A tryptophan on a strand marked one side of the binding site on L-2,4-diaminobutyric acid acetyltransferase from Actinomycetota. The site also took in a hydrophobic helical face and several polar, charged loops.

Target sequence: MGSPAPADGVDMWRLAVEARTLDANSRYAYVLWCRDFARTSVIARRDDGRAVGYVTGYLRPENGALLIWQVCVDPVARGAGLAGRMLDAVWDQAGAERMETTITPDNASSIRLFTKFAERHDMTIEREDLFGPDLLGDEHEPENLYLIGPIAADKGGNT

Starting minibinder, 89 residues: SELMRFKRIMRNFLLPFNEFAKYFKKNPSEELLRKIEALLILTKYDLERGIEKYGKLPGFEEAYEESLRDYEEMKKIVAEARKKIAAMQ

Folding the sequences together gives this model.
Amino acid sequence: MGSPAPADGVDMWRLAVEARTLDANSRYAYVLWCRDFARTSVIARRDDGRAVGYVTGYLRPENGALLIWQVCVDPVARGAGLAGRMLDAVWDQAGAERMETTITPDNASSIRLFTKFAERHDMTIEREDLFGPDLLGDEHEPENLYLIGPIAADKGGNT
Amino acid sequence: SELMRFKRIMRNFLLPFNEFAKYFKKNPSEELLRKIEALLILTKYDLERGIEKYGKLPGFEEAYEESLRDYEEMKKIVAEARKKIAAMQ
């Protein structure tokens, strides 16, 4: 698995549409993402060339955090830890020190995925509510921001 | 709700666009320009698909007009960014 090329966007689009668990963007949107955000994305293929999963993301410019946009796994490839391996691959490829993603509160499988990722890399995972229950004028559905990063360095003070 | 889903979709590319555009103003580069151009195009396609998918929902017209205003501002920002890069030659 590795960074996509623009042509891989067609296969990403197919996976998103067939998964039915994602809000698929247009085919052109995936092609463009593979062109301009390739270094923060991965595609996984079987030996026969069939695409079986992808991760899309970008580096936040102000803090360098790797924001994960979508994780998609073909149903035929589920149960083999592919999503976790793709997260590891995009993490290694991007060279970031922190990861961020937003997850709706009812998406337990995504929460588990990113929690397991943080555990494998000996990192903390913190949750921030993007929407407070009392926010006026905010009509967006609740989503939580998950922040994954290194355990605080405090060797000078020793914890 | 489906209307909240539309609003969430439109926020998804607008938020990173605003972040990249703010950073571009302080640190202009062709790479950052390409990023904000990509995000503009992505927003356009989501806006068009929003009409098709959500266009008959109560309250959609107001949400759409808000998103359209955001999109028009994004176009203006990209146009200025293109001029900035061209002037740095």

The binder's first helix ran from target Asp23 past that tryptophan, Trp69, to Tyr58 and Pro61. Its second helix lay along the target from Asn25 to Phe37. All structures and binding effects here were computed, and only experiments could confirm them.

Step 1 combined N12I, F13R and F20D, and the predicted binding outlook was strongly negative. On the first helix, binder Asn12 and Phe13 had rested against target Trp69, and binder Phe20 against target Tyr58 and Pro61. The variant could not be placed reliably. Putting charges against these rings may have been costly, but no single mutation could be blamed.

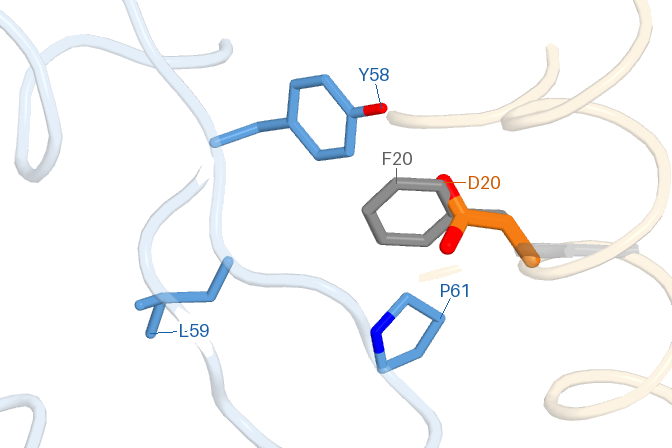
F20D overlaid on the earlier pose near target Tyr58, Leu59 and Pro61, with the old side chain gray, the new one orange and target residues blue. The close-ups each come from a single predicted structure, whose polar contacts are dashed; the text goes by what most predictions agree on, which may be fewer bonds.

Step 2 made K7V, and predicted binding held steady versus the running best, still the starting design. Neither lysine nor valine at this first-helix position kept a lasting contact with the target. The lysine stayed.

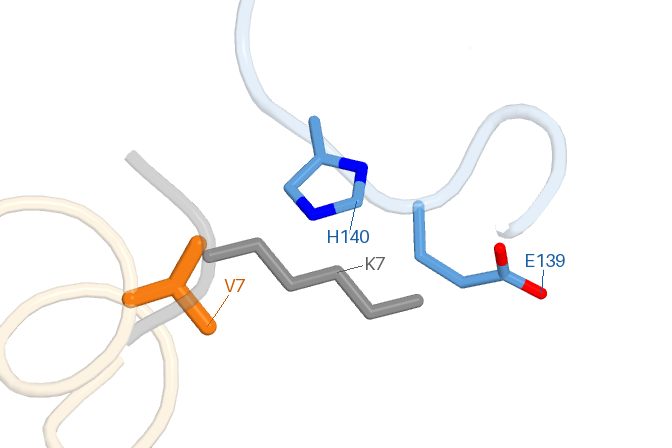
K7V near target Glu139 and His140.

With R49Y in place at step 3, predicted binding rose. On the second helix, the arginine had only grazed target Ala24, Asn25 and Ser26, whereas tyrosine settled against the latter two. A flat, rigid ring probably covered this loop better than a flexible charged chain. This variant became the running best.

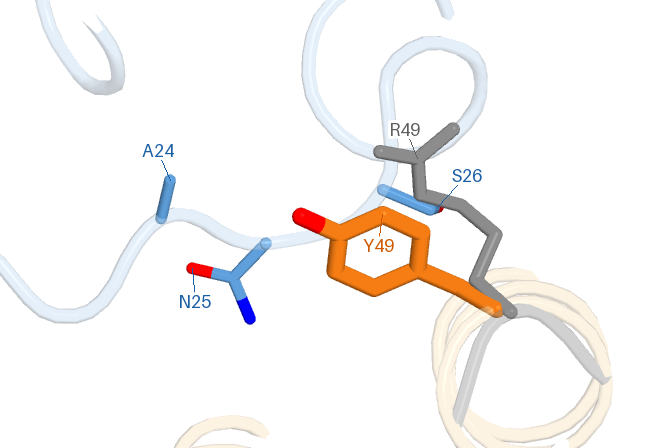
R49Y near target Ala24, Asn25 and Ser26, with the old binder overlaid on the new pose.

For F13N, step 4, the computed outlook was strongly positive. In the running best, binder Phe13 had pressed against target Asn25, Ala29 and Trp33, while asparagine merely brushed target Asn25 and Trp69. An improvement despite less contact suggested that the bulky ring had fitted poorly. The mutation was carried forward.

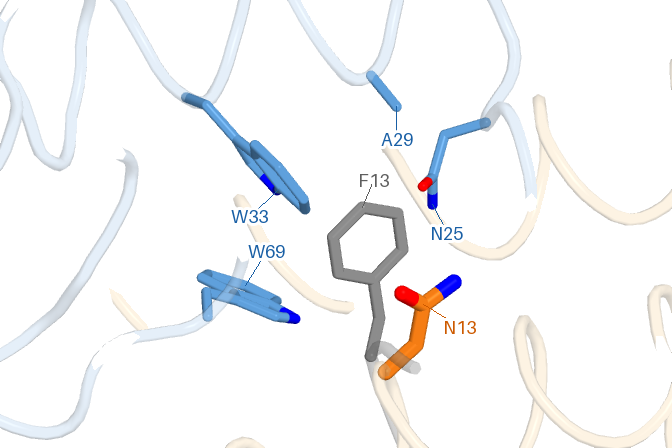
F13N among target Asn25, Ala29, Trp33 and Trp69.

Step 5 tried I41L, and modelled binding matched the running best. Isoleucine on the second helix had leaned on target Leu32, and leucine hardly reached it, so this contact seemed to contribute little. Isoleucine was retained.

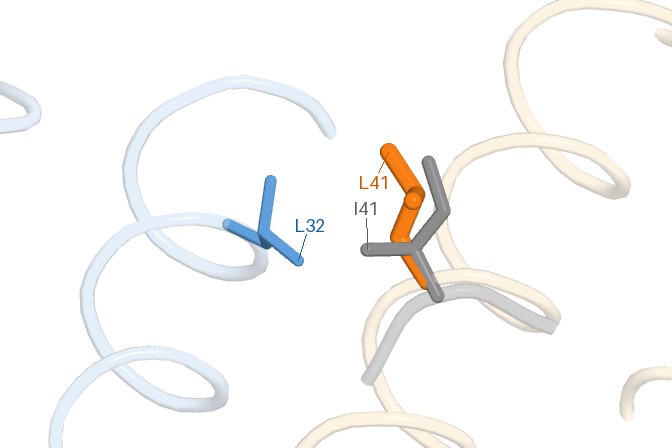
I41L beside target Leu32.

With R5S at step 6, predicted binding stayed level. The first-helix arginine had formed a salt bridge with target Asp23 and hydrogen bonds to the backbone of target Arg20 and Leu22. Serine lost these but still touched Asp23 and hydrogen-bonded to it, which perhaps compensated. The mutation was not kept.

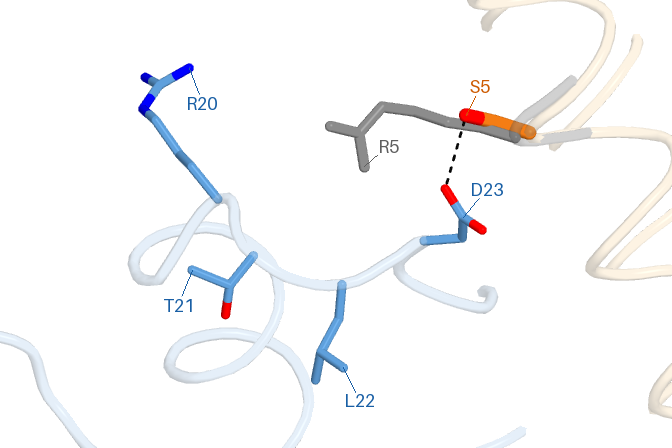
R5S beside target Arg20, Thr21, Leu22 and Asp23.

Step 7 brought K35Q, L42I and Y45R to the second helix, with a neutral predicted outlook. Binder Gln35 stayed against target Phe37 but lost the lysine's hydrogen bond to the backbone of target Asp36. Binder Ile42 reached target Leu32 as well as Ala29 and Trp33, and binder Arg45 lay on target Tyr28 as the tyrosine had. Small gains and losses may have cancelled, and none of the mutations was adopted.

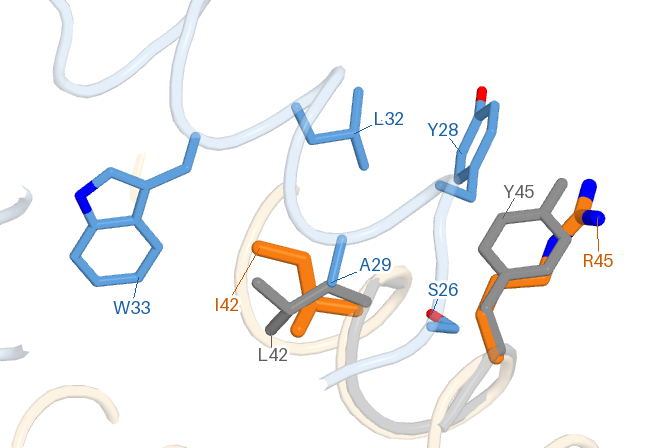
L42I and Y45R with target Ser26, Tyr28, Ala29, Leu32 and Trp33.

Step 8 made E19D, and computed binding held steady. The shorter first-helix acid kept the salt bridge to target Arg60 and the contact with Pro61, but no longer lay along Arg60 and came near the like charge of target Glu62. Keeping the charge pair was apparently enough to break even. Glutamate stayed.

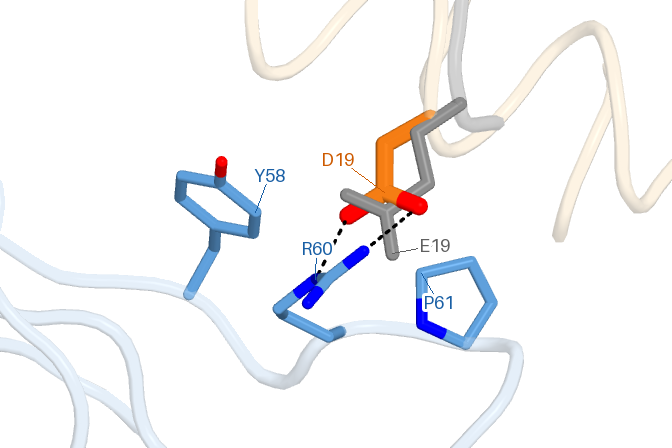
E19D near target Tyr58, Arg60 and Pro61.

With I9N at step 9, predicted binding fell sharply. Isoleucine on the first helix had sat against target Asp23, whereas asparagine only skimmed target Leu22. Binder Arg5 also lost its salt bridge to Asp23 and its hydrogen bond to the Leu22 backbone, although binder Arg8 gained a salt bridge to target Glu143. The isoleucine, which was retained, may have seated this end of the helix against the loop.

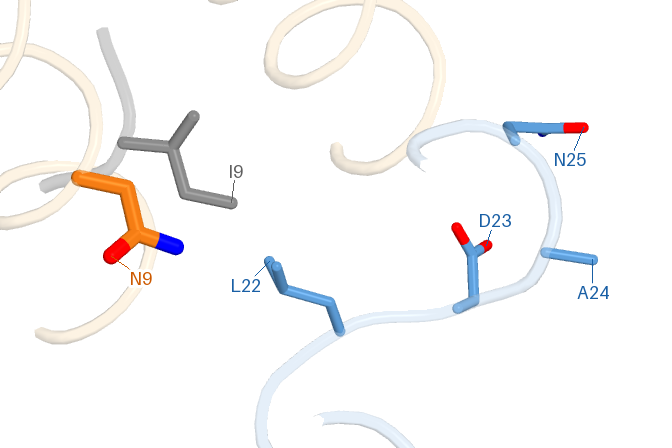
I9N beside target Leu22, Asp23, Ala24 and Asn25.

For N13D, step 10, the modelled outlook was neutral. Aspartate, like the similarly sized asparagine, made only glancing contact with target Asn25 and Trp69, suggesting that size mattered more here than a negative charge. The running best kept Asn13.

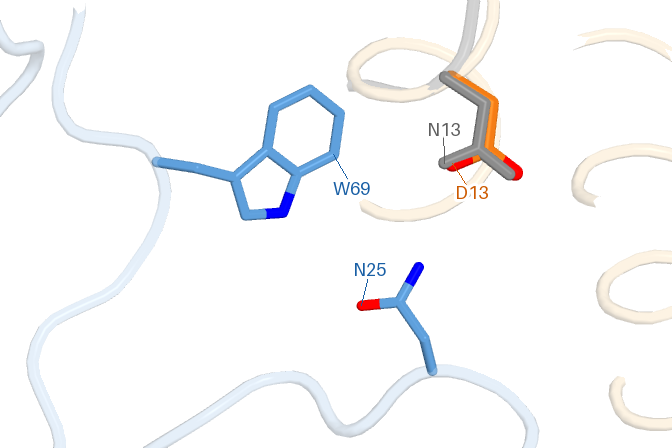
N13D near target Asn25 and Trp69.

Step 11 combined R11I, E31Q and Y45Q, and predicted binding deteriorated greatly. Binder position 11 traded a salt bridge with target Glu143 for a nonpolar contact with target Leu136, while binder position 31 lost its salt bridge to target Arg39. Binder Gln45 still met target Tyr28, though without a ring of its own. The pairing of binder Lys7 with target Glu139 also disappeared. Lost charge pairs were a plausible cause, but the effects could not be separated, and the set was dropped.

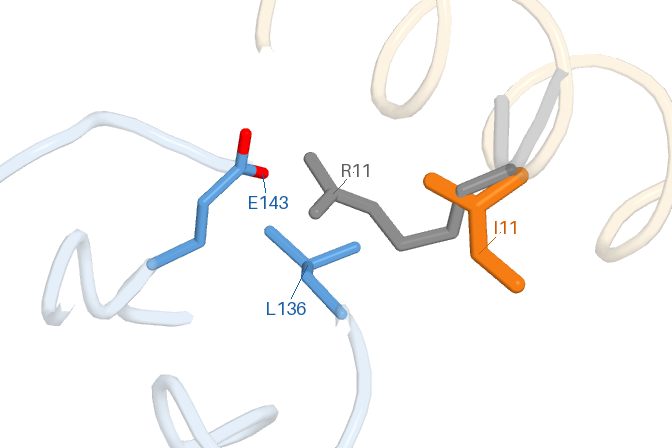
R11I near target Leu136 and Glu143.

With P16E, Y23W and L39V at step 12, modelled binding fell steeply. Binder Pro16 had touched target Tyr58, binder Tyr23 had covered target Pro61 and Glu62, and binder Leu39 had met target Phe37. No dependable bound arrangement emerged, so new contacts offered no explanation. Added charge, extra bulk or shorter reach could each have spoiled the fit. All three were discarded.

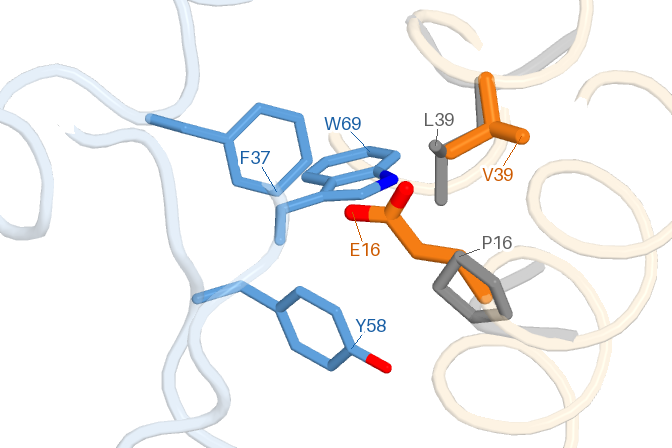
P16E and L39V overlaid on the earlier pose, with target Phe37, Tyr58 and Trp69.

Step 13, K26N, had a neutral predicted outlook. Asparagine gave up the first-helix lysine's salt bridge to target Glu62 and formed nothing lasting in its place. Salt bridges at an interface rim often add little because water competes for both charges, which may have applied here. Lysine remained.

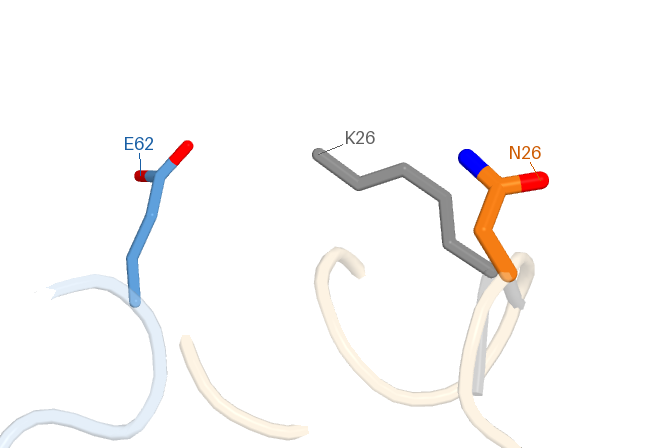
K26N near target Glu62.

Step 14 joined N13L, I41L and L42M, and predicted binding improved over the running best. Binder Leu13 rested on target Trp69, which asparagine had scarcely reached. Binder Met42 kept the leucine's contacts with target Ala29 and Trp33 and added Leu32 and Phe37, while binder Leu41 again loosened its contact with Leu32. Hydrogen bonds also appeared between binder Tyr49 and target Trp13 and, through backbone, between binder Asn12 and target Trp69.

Since I41L alone had been neutral, the gain probably came from position 13, position 42 or both. Leucine offers nonpolar surface with less bulk than phenylalanine, and flexible methionine can mould itself to aromatic rings. All three mutations were carried forward.

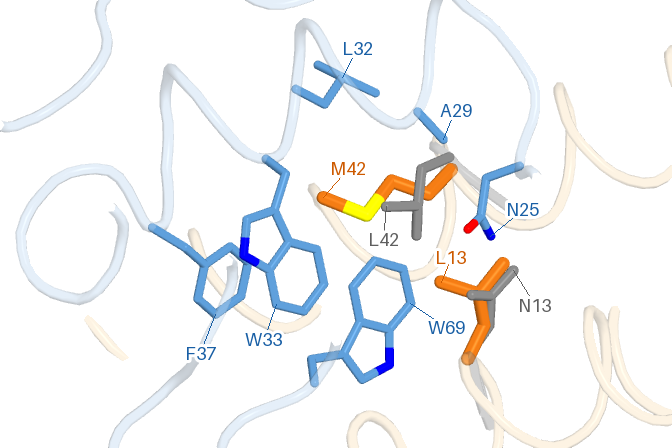
L42M and N13L among target Asn25, Ala29, Leu32, Trp33, Phe37 and Trp69.

With D46Y at step 15, computed binding dropped heavily. The second-helix aspartate had hydrogen-bonded to target Asn25 and Ser26, including the Ser26 backbone, whereas tyrosine only grazed the loop. The new contacts with target Trp69 and Trp13 vanished too. A large ring apparently could not replace a compact hydrogen-bond acceptor, and aspartate stayed.

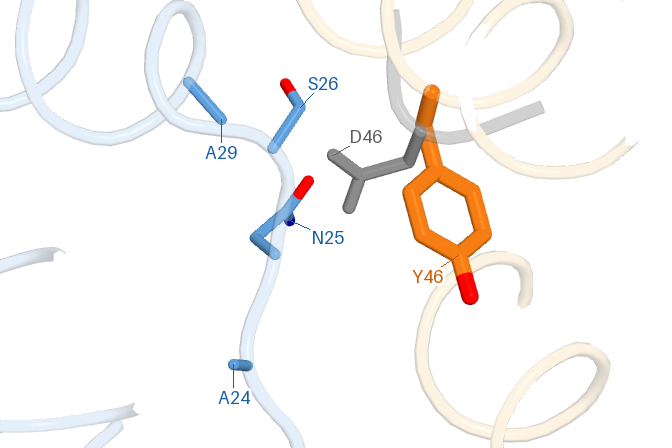
D46Y near target Ala24, Asn25, Ser26 and Ala29.

For K35R, step 16, the predicted outlook was neutral. Arginine reproduced the lysine's hydrogen bond to the target Asp36 backbone and its contact with target Phe37, as might be expected of another long, positive side chain. It was not adopted.

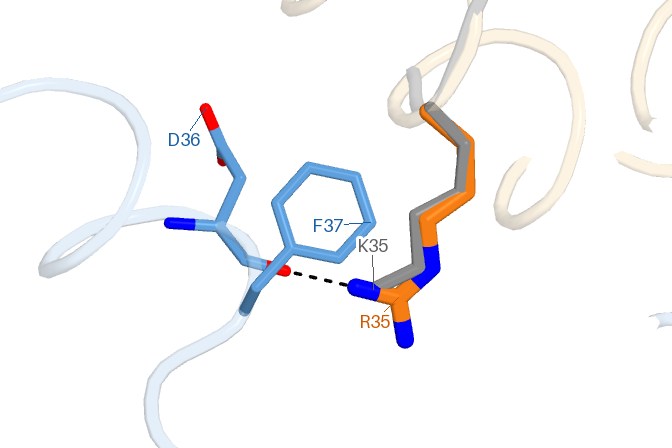
K35R beside target Asp36 and Phe37.

The best design overall came from step 14. It differed from the start by F13L, I41L, L42M and R49Y, and was predicted to bind far better, with a confidently modelled interface.

Final sequence: SELMRFKRIMRNLLLPFNEFAKYFKKNPSEELLRKIEALLLMTKYDLEYGIEKYGKLPGFEEAYEESLRDYEEMKKIVAEARKKIAAMQ

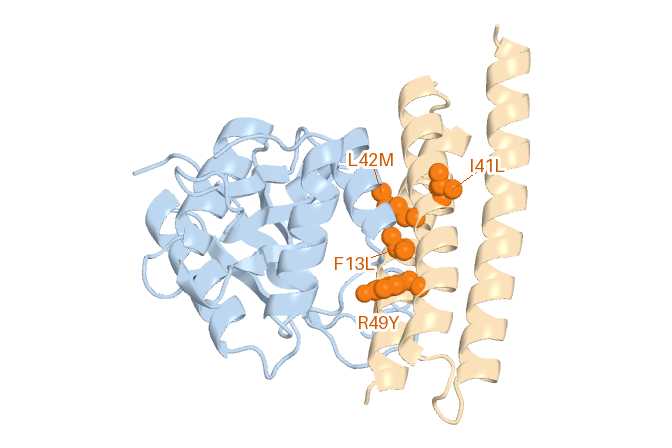
The whole final complex, with the target pale blue, the binder pale orange and side chains that differ from the start as orange spheres.

On the binder's first helix, the predictions favored isoleucine at position 9 against target Asp23, and a side chain smaller than phenylalanine at 13, with leucine reaching target Trp69. Binder Pro16, Phe20 and Tyr23 covered the target's Tyr58 and Pro61 patch, and binder Arg11 paired with target Glu143, although these were changed only in groups. On the second helix, the predictions favored a nonpolar residue such as methionine at 42 against target Trp33 and its neighbors, with aspartate at 46 and tyrosine at 49 on target Asn25 and Ser26.

Binder positions 5, 7, 19, 26, 35 and 41 tolerated the substitutions tried. The predictions argued against a small polar residue at 9 and bulky rings at 13 or 46, and less certainly against acids at 16 or 20 and the removal of several salt bridges at once.